Target, a thioesterase from Saprospirales: MTMEKAERIVDQMYSKDAFSQWLGIEVVAVAAGHCVLRMEVRETMLNGFGIAHGGISYSLADSALAFASNSQGRHALSIETSISHTAPLKAGDIITATATEEQCSRRIGLYRVEVRKADGQLAAIFKGTVYRKSQDWKV

Starting minibinder: SLLAAFGGGFSRKELRKLARRIRRLRRRLARLAKKNPKVRELFRSFLRSMRRLRRAARKHGKPSRHAYPFAVVVEFAEQRLAKIQ

A model of the two together, with the target as the first chain:
């Protein structure tokens, strides 16, 4: 797997990912099994307490999982995810998700995603398991 | 690591240190890329990531607000380079 191929896979996925685009997610860096995304928390993403809905951190981390796992070259689908929120997020916050591969077997990939604020403070820890299909990406 | 050092935000001194580290890494990658195809791939990827981050920073405001993703990309590239060597 080349870094250029990993980047082409993620670019193709992102181009068809209206949800990630609507959230304002931007792809920063890609390598096989690794992905860095960023976004801004918008006013429309806040809950009734004035902090970001938990789904915002989840959605950013979930996209990072999807891109990191598929960047290994085979189609991969998440089968289990969990998230722990460790700090509140406010409108205007710039958050960065970093997905790293912890293990990649023939059929199962394990990924950790950390969501951090602009000052580096941890805002969420996410773990995801993906099922790796036989189908290769054609890019 | 650079990421651990910036837990409380980025001062002007920290921003200058980050800028110097980016410059040094870019020069090192450029030198090594001449002789090593894997480093050349990494160098091109690094440049693409920097371009994306610079574009986002110009679009969305002050550099200090966007410095952390730069530090992440630098550390990512350094770790990859170490594995190639």
């Amino acid at each position: 797997m080349t870094m250029e191929k990993a980047e082409r896979i993620v670019d193709q996925m992102y181009s068809k990912d209206a949800f990630s685009q609507w959230l304002g997610i931007e792809v920063v860096a890609v390598a096989a099994g690794h992905c860095v995304l960023r976004m801004e928390v918008r006013e429309t993403m806040l809950n009734g307490f004035g902090i970001a809905h938990g789904g915002i951190s989840y959605s950013l981390a979930d996209s990072a999982l999807a891109f990191a796992s598929n960047s290994q070259g085979r189609h991969a689908l998440s089968i289990e995810t969990s998230i722990s929120h460790t700090a509140p997020l406010k409108a205007g916050d710039i958050i960065t998700a970093t997905a790293t591969e912890e293990q990649c077997s023939r059929r199962i990939g394990l990924y950790r995603v950390e969501v951090r604020k602009a000052d580096g403070q941890l805002a969420a820890i996410f773990k995801g398991t993906v099922y790796r299909k036989s189908q290769d990406w054609k890019v | 690591s650079l990421l651990a050092a910036f837990g409380g935000g980025f001062s002007r001194k920290e921003l200058r240190k980050l800028a110097r580290r980016i410059r040094r890494l870019r020069r090192r990658l450029a030198r090594l890329a001449k002789k090593n195809p894997k480093v050349r791939e990494l160098f091109r990827s690094f440049l693409r990531s920097m371009r994306r981050l610079r574009r986002a920073a110009r679009k969305h405001g002050k550099p200090s607000r966007h410095a952390y993703p730069f530090a992440v990309v630098v550390e990512f590239a350094e770790q990859r380079l170490a594995k190639i060597q």

All structures here are modeled, and every effect on binding is a prediction rather than a measurement.

## Step 1: Lys59Arg, Phe76Leu, Gln79Arg

The thing to know about the binder substitutions Lys59Arg, Phe76Leu and Gln79Arg is that together they strengthen the predicted interaction. On helix 3, Arg59 forms a salt bridge with target Glu26, which lysine only grazes. On helix 4, Leu76 keeps phenylalanine's contact with target His34 but loses Ala31, and Arg79 brushes His34. The salt bridge plausibly helps, though no substitution is isolated. All three carry forward.

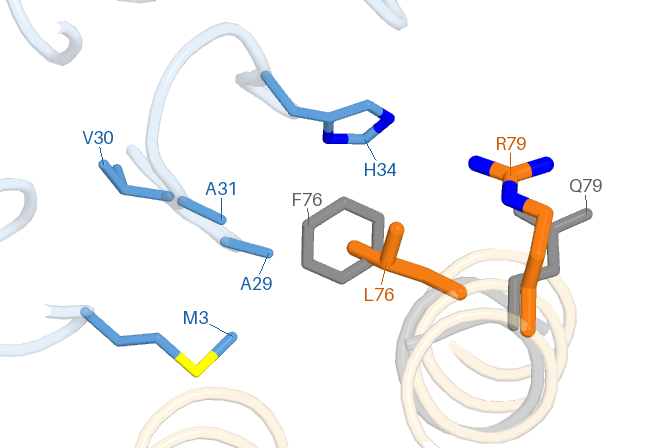
Phe76Leu and Gln79Arg near target Ala31 and His34, with old side chains gray, new ones orange and target residues blue. Throughout, dashed lines are the polar contacts of just the one model drawn; the description keeps to bonds found in a majority of the models.

## Step 2: Arg59Gln

Versus the best design so far, the Arg59Gln variant is predicted to be the weaker binder. It cannot be placed reliably on the target, so its contacts are unknown. Neutral glutamine cannot reproduce the salt bridge to target Glu26, which may explain the loss. Arg59 stays.

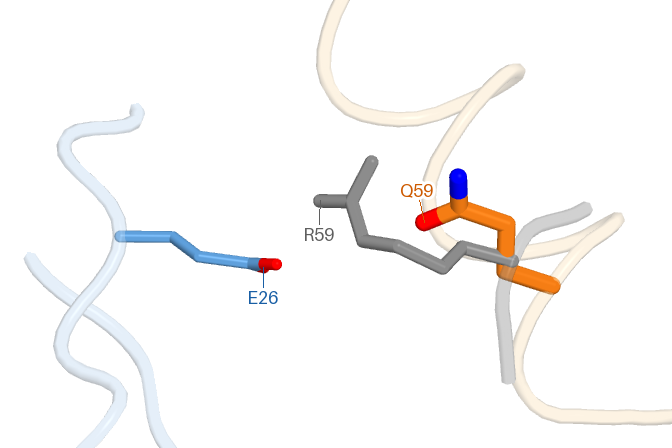
Arg59Gln beside target Glu26.

## Step 3: Leu76Glu

With Leu76Glu present, the binder's hold on the target is expected to stay about the same. Glutamate rests against target His34 as leucine does, suggesting that this contact does not require a hydrophobic residue. Leu76 stays.

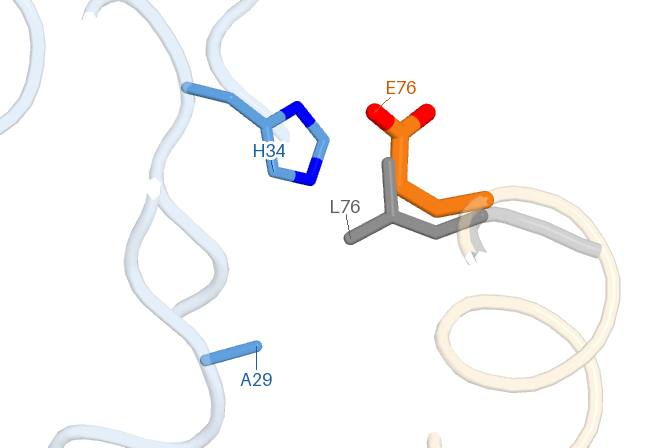
Leu76Glu with target Ala29 and His34.

## Step 4: Glu41Ser, Arg80Gln

In a word, the prediction for Glu41Ser with Arg80Gln is better. On helix 3, Glu41 lies against target Thr2 and Met3 and hydrogen bonds to the Met3 backbone. Ser41 still touches Met3 but bonds to target Glu4, an acid that probably prefers a hydroxyl to another acid. On helix 4, position 80 trades target Met3 for Ala31, and binder Arg52 gains a hydrogen bond to the backbone of target Val28. The credit cannot be divided, and both substitutions carry forward.

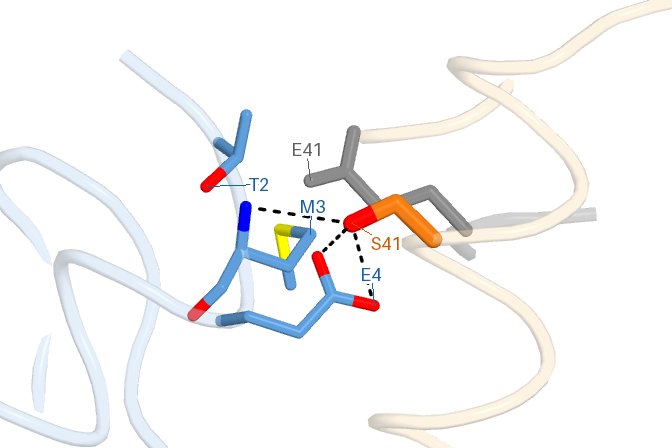
Glu41Ser with target Thr2, Met3 and Glu4.

## Step 5: Arg44Phe, Arg48Lys, Val73Met

The main point about Arg44Phe, Arg48Lys and Val73Met is that together they greatly weaken the predicted interaction. Beforehand, binder Arg48 forms a salt bridge with target Glu7, Arg44 skims target Glu4, and Val73 lightly meets target Val28 and Ala29. The variant has no dependable modeled placement. Disturbing the arginines facing this acidic patch may be costly, but the bulkier Met73 could also contribute. None is kept.

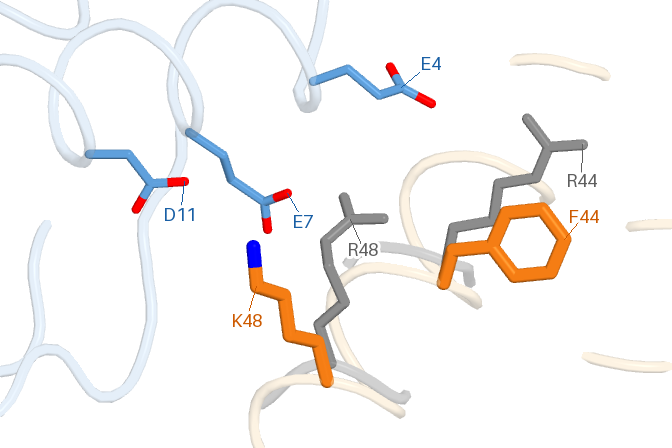
Arg48Lys and Arg44Phe with target Glu4, Glu7 and Asp11.

## Step 6: Phe10Lys

Against the best design so far, the Phe10Lys variant is computed to be the stronger binder. Phenylalanine in this binder loop has no lasting contact with the target, whereas lysine just reaches target Asp119. Attraction between opposite charges may help, although so faint a contact is a thin explanation. Lys10 carries forward.

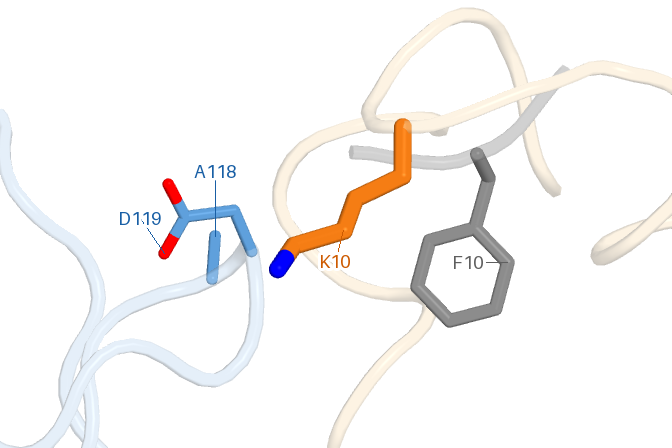
Phe10Lys near target Ala118 and Asp119.

## Step 7: Leu53Met, His66Trp

Provided Leu53Met and His66Trp are both present, the binder's hold is predicted to loosen. Met53 covers target Val28 as leucine does. Trp66 lies against target Arg38 and Ile94 but lacks histidine's hydrogen bond to Arg38. Binder Ser41 and Gln80 also lose their packing against target Met3 and Ala31, respectively. Either substitution could be responsible, and both are dropped.

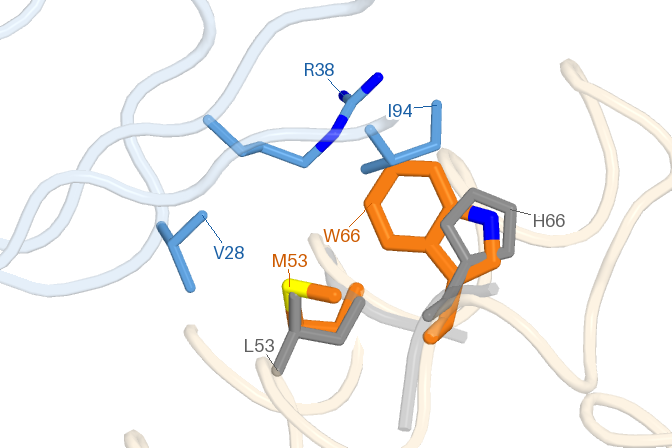
His66Trp and Leu53Met with target Val28, Arg38 and Ile94.

## Step 8: Arg65Asp

Summed up in a word, the predicted effect of Arg65Asp is neutral. On helix 4, Arg65 hydrogen bonds to the backbone of target Gly92 and leans on Ile94, while aspartate only grazes target Ala118. Reversing the charge changes little, so the arginine's contacts appear dispensable. Arg65 stays.

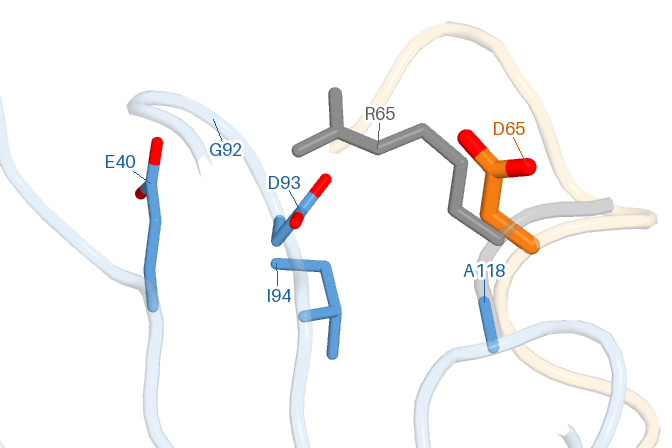
Arg65Asp with target Gly92, Ile94 and Ala118.

## Step 9: Leu53Ile, Arg59Trp, Arg79Lys

The thing to know about Leu53Ile, Arg59Trp and Arg79Lys is that the set weakens the modeled interaction. Ile53 still meets target Val28, and neither residue at binder position 79 engages the target consistently. Trp59 gives up the salt bridge to target Glu26 and finds no replacement. That is the likeliest cause, though it is not isolated here. The set is dropped.

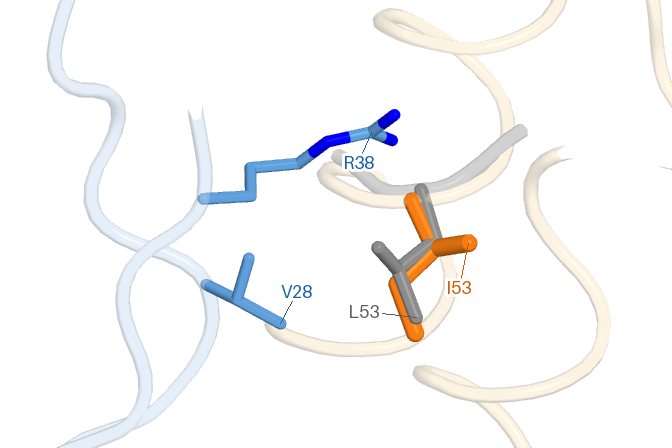
Leu53Ile with target Val28 and Arg38.

## Step 10: Leu76Met

Versus the best design so far, the Leu76Met variant is predicted to bind about equally well. Methionine keeps the contact with target His34 and extends across Ala29, Val30 and Ala31. The wider coverage brings no clear benefit, consistent with a tolerant position. Leu76 stays.

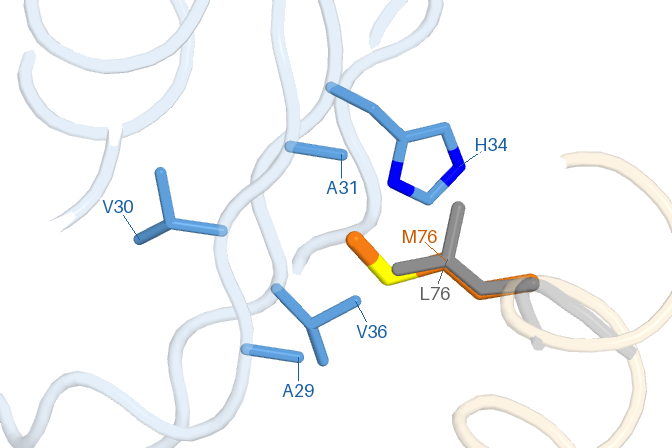
Leu76Met with target Ala29, Val30, Ala31 and His34.

## Step 11: Arg59His

With Arg59His in place, the binder's hold is expected to loosen sharply. Arg59 pairs with target Glu26 despite the nearby positive charge of target Arg38. Histidine, shorter and mostly neutral, finds no stable partner, and the binder shifts. Its Ser41 and Ser45 lose their hydrogen bonds to target Glu4 and Glu7, while its Lys38 and Arg40 pick up target His34 and Glu4. The Glu26 bridge therefore seems to help position the whole binder. Arg59 stays.

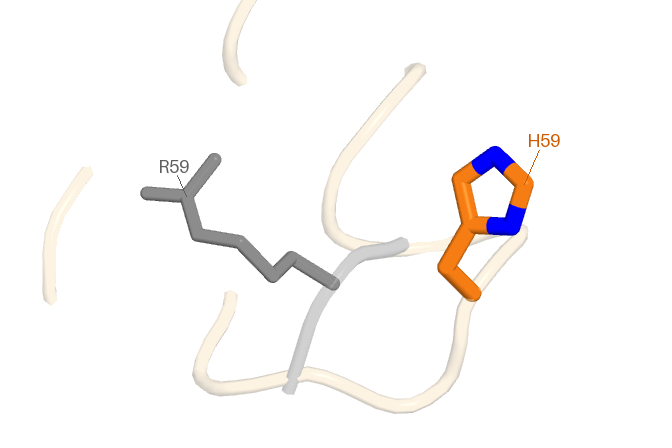
Arg59His, with the old binder laid onto the new pose.

## Step 12: Arg65Met

The one-word prediction for Arg65Met is neutral. Methionine loses the hydrogen bond to the backbone of target Gly92 and only brushes Ile94 and Ala118, while binder His60 gains contact with target Glu40. As with aspartate, position 65 seems to contribute little. Arg65 stays.

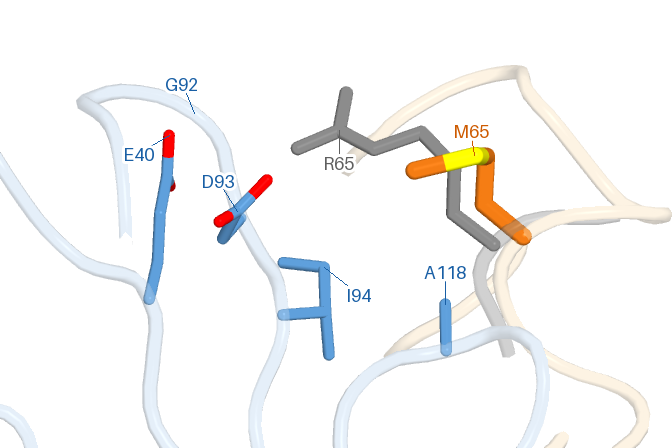
Arg65Met with target Glu40, Gly92, Ile94 and Ala118.

## Step 13: Ser45Asn, Val72Ala, Gln80Lys

What matters about Ser45Asn, Val72Ala and Gln80Lys is that together they weaken the predicted interaction. Asn45 keeps serine's contacts with target Met3 and Glu7 and adds a hydrogen bond to the Val30 backbone. Lys80 adds hydrogen bonds to target His34 and the Ala32 backbone. These gains do not explain the decline. Ala72 still touches target Val36, but its smaller side chain may fill the space poorly. None is kept.

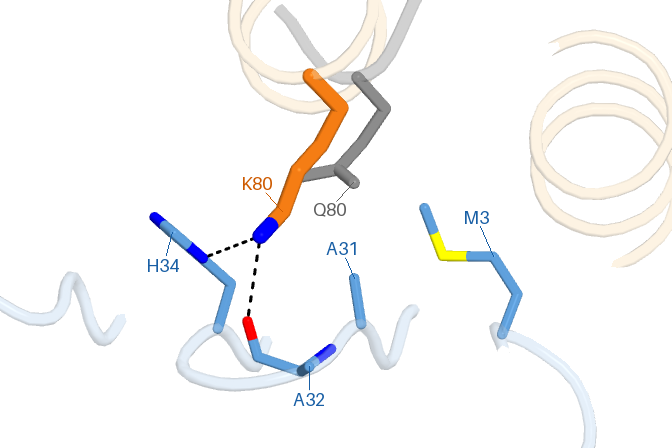
Gln80Lys with target Met3, Ala31, Ala32 and His34.

## Step 14: Val72Ile, Lys83Ser

Compared with the best design so far, the variant with Val72Ile and Lys83Ser is predicted to be a far weaker binder. Ile72 meets target Val36 as valine does, and binder position 83 has no persistent partner before or after, so the contacts leave the large drop unexplained. Isoleucine's extra carbon may crowd helix 4 against the target strand. Both are dropped.

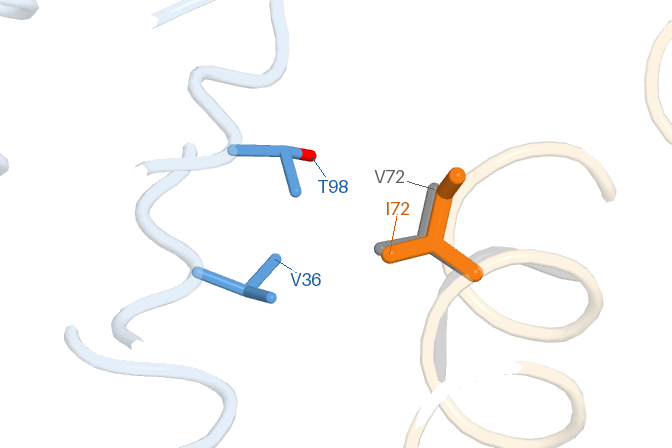
Val72Ile with target Val36 and Thr98.

## Step 15: Leu42Arg, Val72Ile, Lys83Arg

Provided Leu42Arg, Val72Ile and Lys83Arg are present, the binder's modeled hold loosens greatly. No trustworthy bound arrangement emerges. Ile72 again accompanies a large loss, which adds to the suspicion without proving it. Arg42 also puts a charge where leucine lightly contacts the target's nonpolar Met3. None is kept.

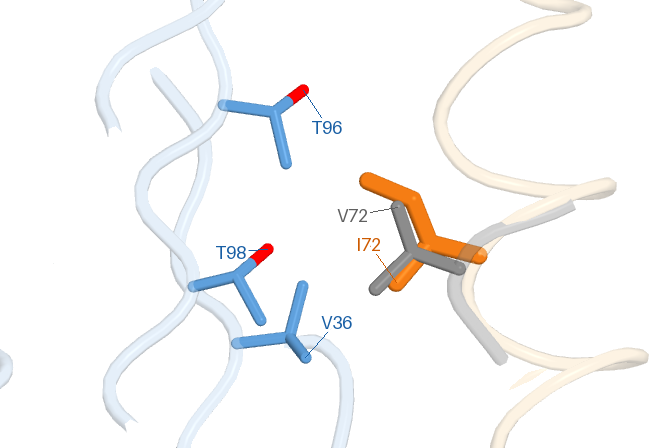
Val72Ile with target Val36, Thr96 and Thr98.

## Step 16: Ser41Tyr

In a word, the computed outcome of Ser41Tyr is better. Serine touches target Met3 and hydrogen bonds to Glu4, whereas tyrosine spreads across Met3, Glu4 and Glu7 and bonds to Glu7. Its ring probably covers more of this target helix while retaining a hydroxyl for the acids. Elsewhere, binder Tyr68 trades packing against target Ala118 for a hydrogen bond between their backbones, and binder His66 loses its bond to target Arg38. Tyr41 carries forward.

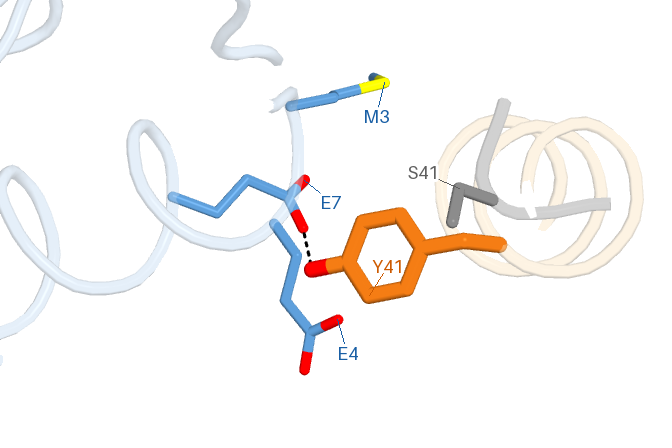
Ser41Tyr with target Met3, Glu4 and Glu7.

## The resulting design

The overall best design comes from step 16 and is predicted to bind far better than the start. It carries Phe10Lys, Glu41Tyr, Lys59Arg, Phe76Leu, Gln79Arg and Arg80Gln.

Final sequence: SLLAAFGGGKSRKELRKLARRIRRLRRRLARLAKKNPKVRYLFRSFLRSMRRLRRAARRHGKPSRHAYPFAVVVELAERQLAKIQ

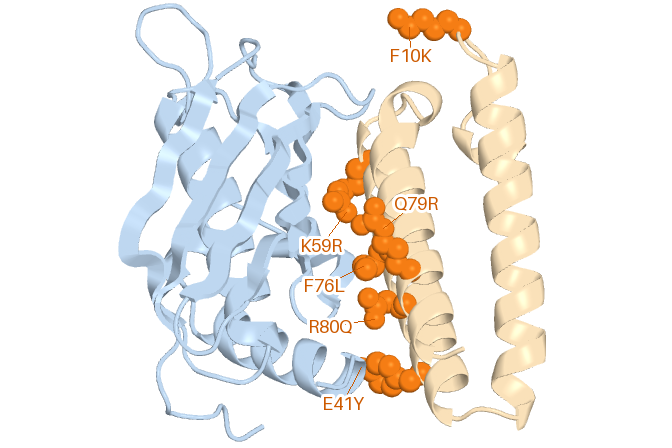
The final complex, with the target pale blue, the binder pale orange and side chains that differ from the start as orange spheres.

The predictions favor a binder whose helix 3 complements the target's acids: arginine at 59 for Glu26, and tyrosine at 41 across Met3, Glu4 and Glu7. Binder Ser45 and Arg48 also bond to target Glu7, while Ser49, Arg52 and Leu53 gather around target Val28. On helix 4, the models place His66 against target Ile94, Tyr68 against Thr96 and Arg116, and compact Val72 against Val36. None of these supporting residues is tested alone. Lysine is favored over phenylalanine at binder position 10, near target Asp119.

Binder positions 65 and 76 appear to accept both charged and nonpolar side chains. The predictions argue against replacing Arg59 and, less certainly because the substitutions come in groups, against resizing Val72, changing Leu53 or His66, or disturbing Arg44 and Arg48 together.